A tryptophan on a strand of the bacterial Immunity protein 50 is the landmark of this binding site. The loops around it offer a leucine, a proline, a histidine and several acidic side chains to a helical minibinder of 73 residues. All structures and binding effects here are computed estimates that experiments would have to confirm.

Target sequence: MLSMRSTTTAVLERKAKVRTSFTTEPYELPWAGEARFFVHALEFDGDDTSLEFITQISPDGLHWCDLDDVRHRVDSVGVTSWLVTGFGQWLRLSCRVTGPEPAATVRIYLVGKS

Starting binder: GLDELILRVFRGISADGSSEAIDALIYALRDSPELQRRAFRVIYENYNEEDNPGFEVYRRFWRRLEEFIKENQ

Folding the sequences together gives this model.
């Protein structure tokens, strides 16, 4: 067998227009040893719009805490990604949206790998 | 069984789509953390795909349930 490892790509936000702080929907990866978030900033409509992402973890998809104190800032068009390890089962992002009249469009992926 | 009942109830809620229907389910689950977790997992497993007709109602249900849990911690 050339590969017995599993890989899954989930689209957590297909094309979300964001103007206020939000969280992504919960996603369960109980089999994954590592994961990677991708935030594809498609458009920034508001001047000085900034997005700040925190990775969150959960034992049941309902009760959440921060994975760590690392923050991931996105303030321009493009793709930003980061590796996630040391999580249990459930993952999501919490995003703080800031700016005078903030507006951005994002697509968010979660890739899990065994 | 219980999982089938949960799915049958949620199918009706997803067809209705109203905030009142969602709130009624959350109210029914209010006193049992075990039932809350069970209902969430069953609904998640069956509705957590963007091409599912009930996907958007599932998202609203999940957010309302999370809010309820936070308010009652």
């Amino acid at each position: 067998m050339l590969s017995m490892r599993s890989t899954t790509t989930a689209v957590l936000e297909r094309k979300a227009k964001v103007r206020t702080s939000f969280t992504t929907e919960p996603y369960e990866l109980p089999w994954a040893g590592e994961a990677r978030f991708f935030v594809h900033a498609l458009e920034f409509d508001g001047d000085d719009t900034s997005l700040e992402f925190i990775t969150q973890i959960s034992p049941d998809g309902l009760h959440w805490c921060d994975l760590d104190d690392v923050r991931h800032r996105v303030d321009s068009v493009g793709v930003t990604s980061w590796l996630v390890t040391g999580f249990g089962q459930w993952l999501r992002l919490s995003c703080r949206v800031t700016g005078p009249e903030p507006a951005a469009t994002v697509r968010i992926y979660l890739v899990g790998k065994s | 069984g219980l999982d089938e009942l949960i799915l049958r109830v949620f199918r009706g809620i997803s067809a209705d789509g109203s905030s009142e229907a969602i709130d009624a389910l959350i109210y029914a689950l209010r006193d049992s953390p075990e039932l809350q977790r069970r209902a969430f997992r069953v609904i998640y497993e069956n509705y957590n795909e963007e091409d599912n007709p009930g996907f958007e109602v599932y998202r609203r249900f999940w957010r309302r349930l999370e809010e309820f849990i936070k308010e009652n911690q």

At the start, binder F40 and Y44 on helix 3 rest against that tryptophan, target W90, while helix 4 runs past target E25, L62 and R92. Each mutant makes two substitutions in the parent, meaning the best design so far, and is ranked against it.

## Mutant 1

What happens with Y44W and R63S? The mutant ranks far lower. Binder Y44 lies against target E28 and W90 and hydrogen-bonds to the E28 backbone, while binder R63 hydrogen-bonds to target T23. Tryptophan lacks the tyrosine hydroxyl and serine lacks arginine's reach, so either could be responsible, but the mutant cannot be placed reliably on the target.

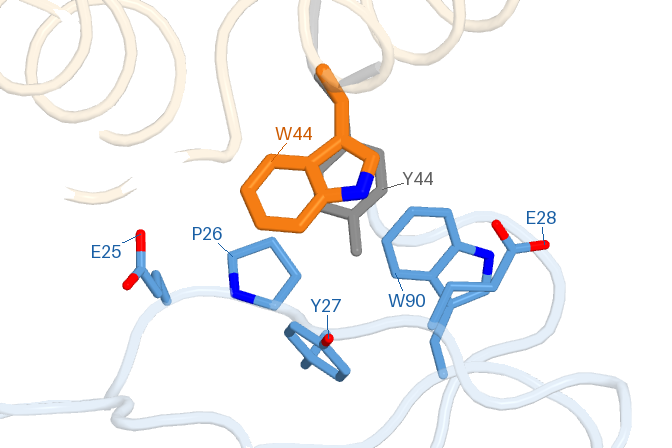
Y44W laid onto the parent's pose near target E28 and W90, with the old side chain gray, the new one orange and target residues blue. In every panel, a dashed line is a polar contact in that particular model; the text follows the consensus of the predictions, so the two can differ.

## Mutant 2

How do P33E and R37I fare? They rank higher, and this mutant becomes the parent. On helix 3, binder I37 leans on target D60 as the arginine did, and E33 grazes target H63 where proline had no lasting contact. These small changes explain little, though replacing proline may suit the helix.

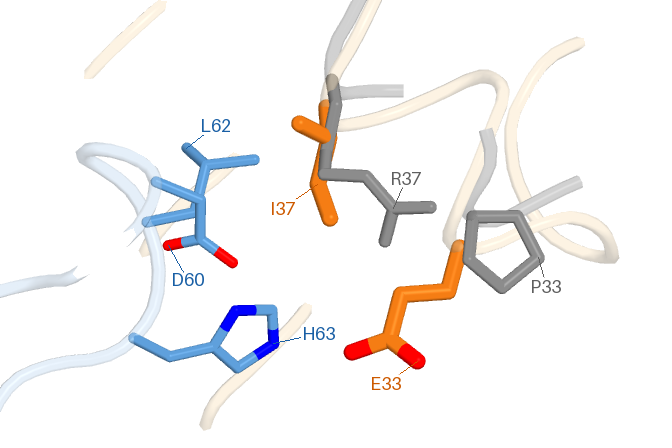
R37I and P33E beside target D60, L62 and H63.

## Mutant 3

Where do Y44L and I69S place the design? It falls far below the parent, and no dependable binding pose emerges. Leucine gives up the ring and hydroxyl that binder Y44 presents to target W90 and E28. On helix 4, serine removes the hydrophobic bulk that I69 sets against target L62 and H63. Both losses may matter.

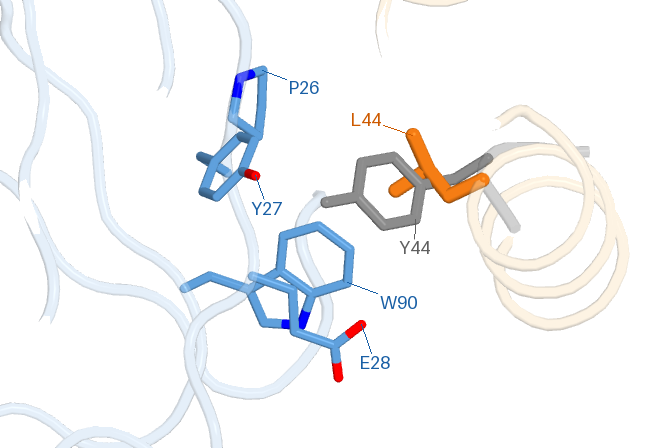
Y44L with target P26, Y27, E28 and W90.

## Mutant 4

What do E50Q and W62R do? The design ranks higher, and both are carried forward. On helix 4, binder W62 lay against target E25 and P26. Arginine keeps the P26 contact and forms a salt bridge with E25, which may outweigh its closeness to the positive target R92. In the binder's loop, Q50 still touches target R14 but gives up the salt bridge.

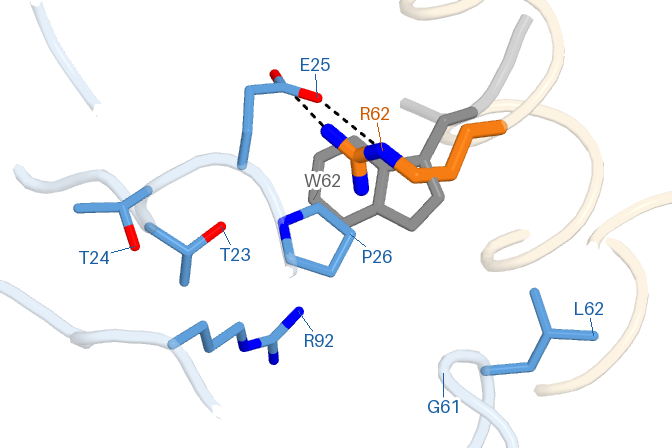
W62R among target E25, P26, L62 and R92.

## Mutant 5

And N48S with E66F? This pair ranks much lower. Binder N48 only brushes target P26 and Y27, whereas E66 on helix 4 forms a salt bridge with target R92. Losing that charge pair is a plausible cause, but the mutant's placement is too uncertain to tell.

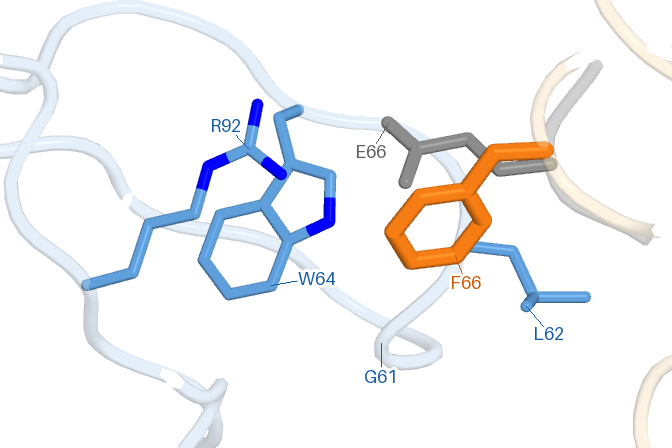
E66F near target L62, W64 and R92.

## Mutant 6

How does the parent respond to R41F and I69L? The mutant ranks lower. On helix 3, binder F41 lies against target E28 and W90 but cannot replace arginine's salt bridge to E28. Binder L69 keeps target L62 and loses H63. A nonpolar ring may be a poor partner for the acidic E28.

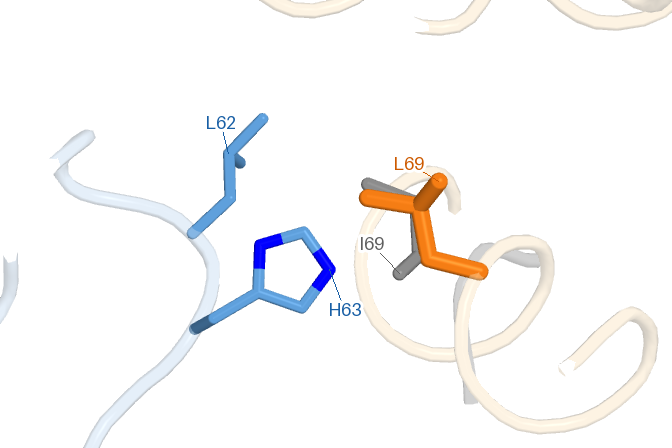
I69L beside target L62 and H63.

## Mutant 7

What if I69L comes with Q50E? The result is a lower rank. Binder E50 regains its salt bridge with target R14, and binder E33 gains a hydrogen bond to target H63, while position 69 again loses touch with that histidine. Added polar contacts evidently do not guarantee a higher rank.

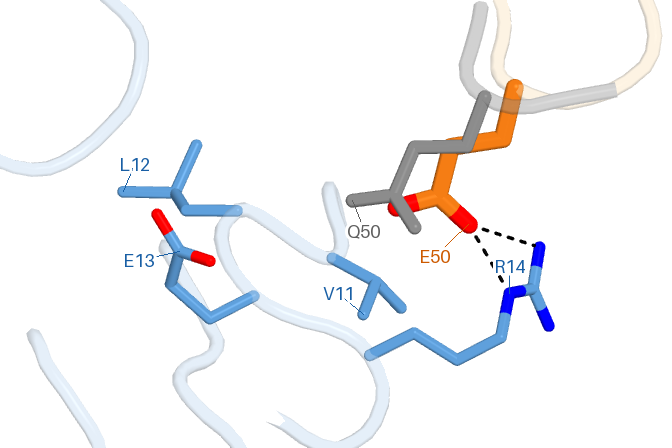
Q50E alongside target V11, L12, E13 and R14.

## Mutant 8

What follows from Y44R and R59E? The rank drops steeply. Binder R44 still touches target W90, but trades the hydrogen bond to the E28 backbone for one to the P26 backbone and a salt bridge with E25. On helix 4, R59E turns a salt bridge with target E25 into a meeting of negative charges, which is probably unfavorable.

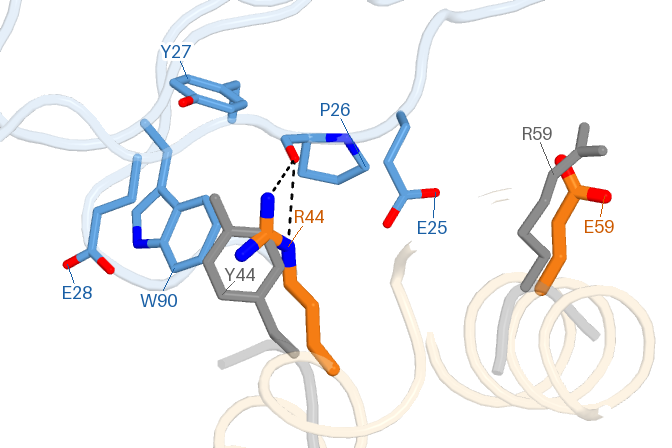
Y44R and R59E with target E25, P26, E28 and W90.

## Mutant 9

How do Y44G and I69V compare with the parent? They rank far lower, with no trustworthy pose. Glycine removes the whole side chain that meets target E28 and W90 and may also loosen helix 3. Valine shortens the binder's reach toward target L62 and H63.

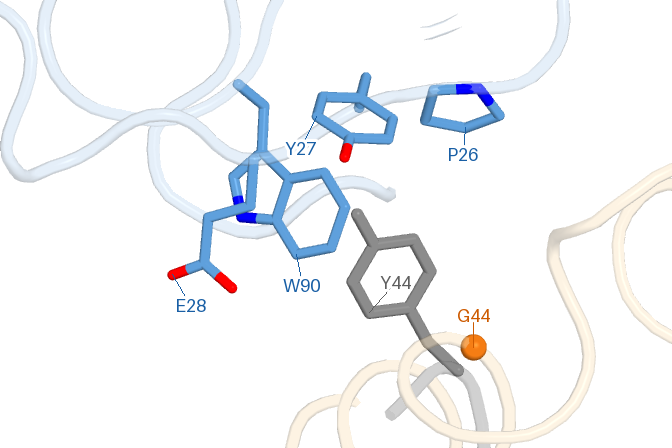
Y44G facing target P26, Y27, E28 and W90.

## Mutant 10

What is the effect of F40H with I69L? The design ranks lower. Binder H40 meets target G61, L62 and W90 just as phenylalanine does, but its more polar ring may suit this hydrophobic patch less well. Binder L69 again lacks the contact with target H63.

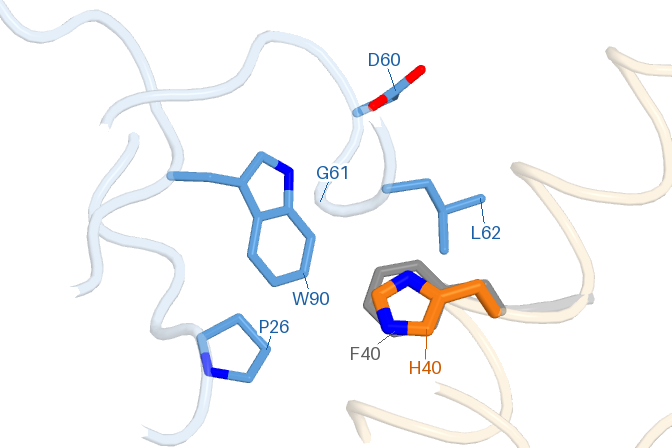
F40H against target G61, L62 and W90.

## Mutant 11

Where do F55S and R62F land? Far lower than the parent. Serine removes the helix 4 ring that rests on target E25, and phenylalanine cannot form binder R62's salt bridge to the same glutamate. The hold on this target loop may suffer at both positions, although no reliable complex is available to show it.

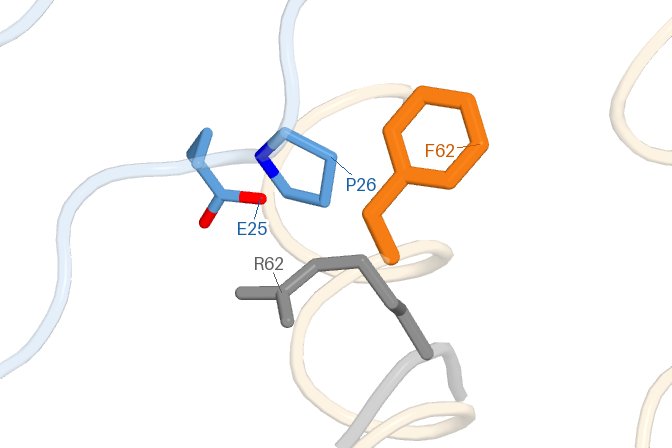
R62F next to target E25 and P26.

## Mutant 12

What about F55Y with I69L? The rank is essentially unchanged, and the parent stays. Binder Y55 only skims target E25, where phenylalanine sat more closely, and L69 touches target L62 without H63. Both reductions appear tolerable, which suggests that I69L's partners account for the earlier declines.

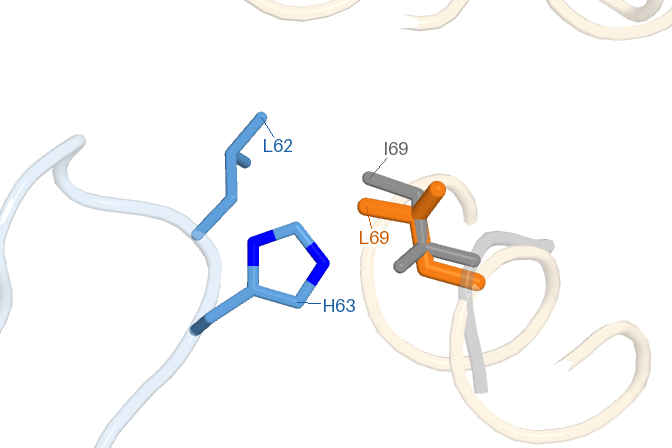
I69L with target L62 and H63.

## Mutant 13

How do Q36M and R62K turn out? They rank much lower, and the binder finds no convincing position. Binder Q36 on helix 3 hardly reaches target L62, while R62 engages target E25 and P26. Lysine keeps the charge, so arginine's shape and hydrogen bonding may matter, or methionine may be at fault. The contacts do not settle it.

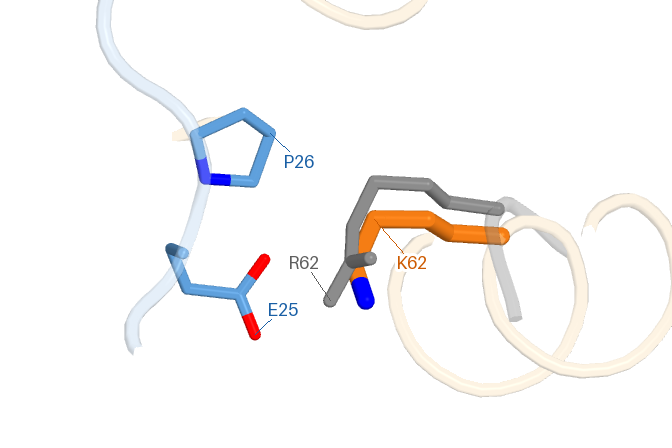
R62K near target E25 and P26.

## Mutant 14

What comes of F40Y and D51L? The mutant ranks below the parent. Binder Y40 retains the contacts with target G61, L62 and W90, and L51 in the loop loses aspartate's faint contact with target R14. A hydroxyl in a hydrophobic patch could be costly, as could an exposed leucine.

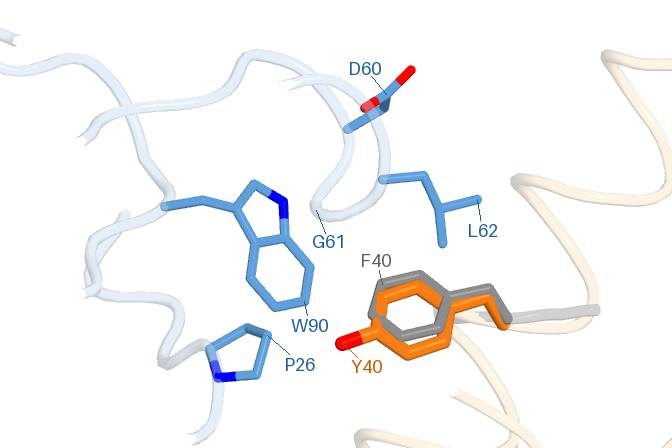
F40Y beside target G61, L62 and W90.

## Mutant 15

And if F40H is paired with Q50P? The design ranks far lower. Binder H40 still meets target G61, L62 and W90, and P50 still meets target R14, so the contacts do not explain the size of the fall. Proline may constrain the loop, adding to any cost of a polar ring.

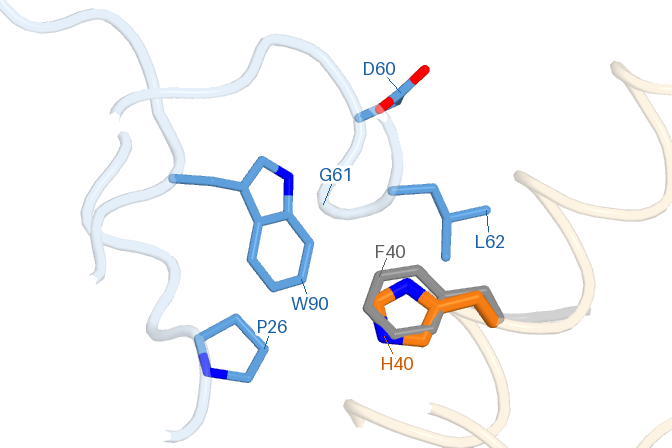
F40H among target D60, G61, L62 and W90.

## Mutant 16

What do S14V and N48H bring? A higher rank, making this mutant the parent. On helix 3, binder H48 settles against target Y27, which asparagine scarcely reached, and binder E33 gains a hydrogen bond to target H63. Contact between the two rings is a plausible benefit. Binder V14 on helix 1 makes no lasting target contact but could act through the fold.

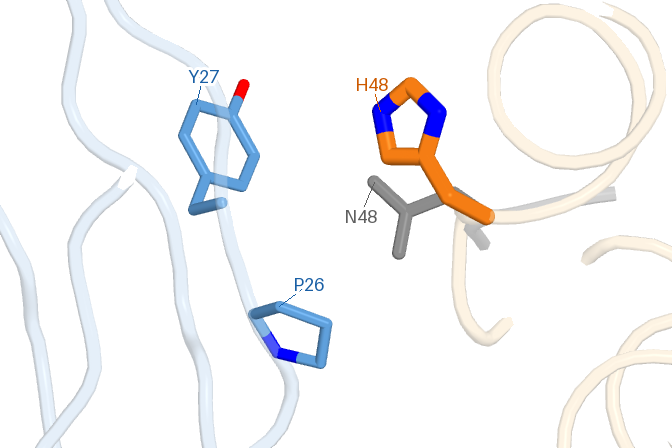
N48H next to target P26 and Y27.

## Mutant 17

How does I37Y with F40H perform? It ranks far below the new parent. Binder Y37 stays on target D60 and H40 on target G61, L62 and W90. Binder E33 loses its hydrogen bond to target H63, while R63 gains a salt bridge with target E25. The bulkier tyrosine may shift helix 3, compounding histidine's polarity.

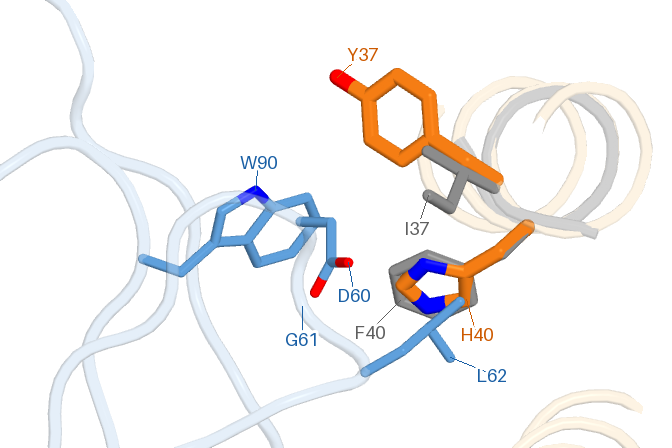
F40H and I37Y with target D60, G61, L62 and W90.

## Mutant 18

What changes with F55L and R63M? The design moves lower. In the parent, binder F55 rests on target E25 and R63 just reaches it, but neither replacement keeps a steady target contact. Since tyrosine was tolerated at 55, an aromatic ring may be useful there, though the lost positive charge could also count.

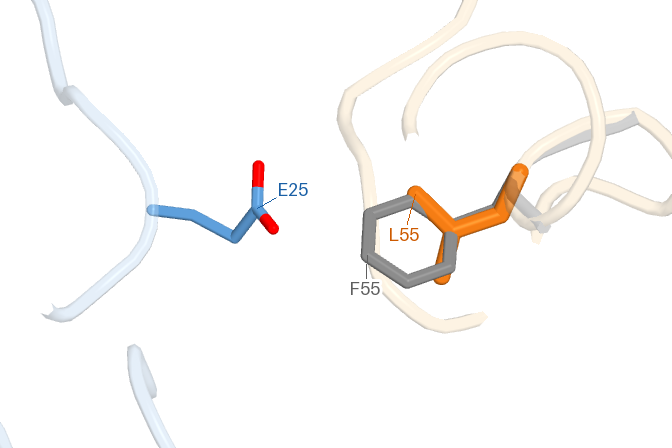
F55L near target E25.

## Mutant 19

Where do R38A and I69L leave the design? About level with the parent, which is retained. Binder position 38 on helix 3 has no lasting target contact before or after. Binder L69 keeps only target L62, and the salt bridge between binder E66 and target R92 disappears. Loss of that bridge alone therefore seems unlikely to explain mutant 5.

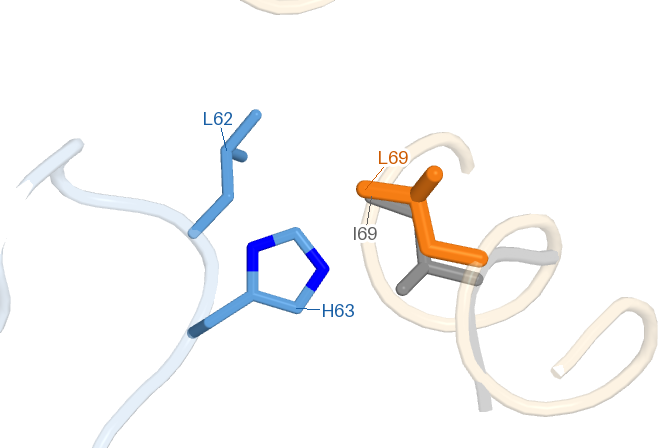
I69L facing target L62 and H63.

## What the target wants

The best design overall is mutant 16, which carries S14V, P33E, R37I, N48H, E50Q and W62R. It ranks far higher than the start, and its interface is predicted with confidence.

Final binder: GLDELILRVFRGIVADGSSEAIDALIYALRDSEELQIRAFRVIYENYHEQDNPGFEVYRRFRRRLEEFIKENQ

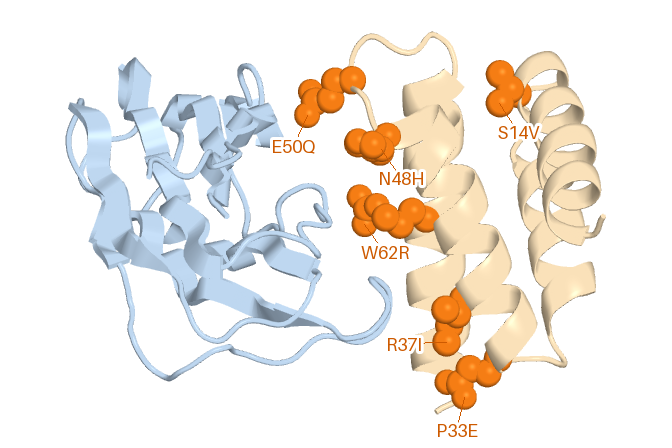
The final complex, with the target pale blue, the binder pale orange and side chains that differ from the start as orange spheres.

Because substitutions came in pairs, preferences at single positions are inferences. The predictions favor an aromatic center on helix 3, with binder F40 against target G61, L62 and W90, and binder Y44 touching W90 while hydrogen-bonding to the target E28 backbone. Around it, they favor arginines facing acidic residues: binder R41 toward target E28, and R59 and R62 toward target E25.

At the edges, the favored design sets binder H48 on target Y27, I37 on target D60, E33 by target H63 and E66 by target R92. Its neutral Q50 hydrogen-bonds to the backbone of target V11 and L12. Hydrophobic binder residues at 65 and 69 cover target L62, with leucine apparently acceptable at 69, and either phenylalanine or tyrosine serves at 55.

The predictions argue against replacing binder Y44 or R62, putting a more polar ring at 40, or pointing an acidic side chain at target E25. Proline at 50 and phenylalanine at 66 also call for caution.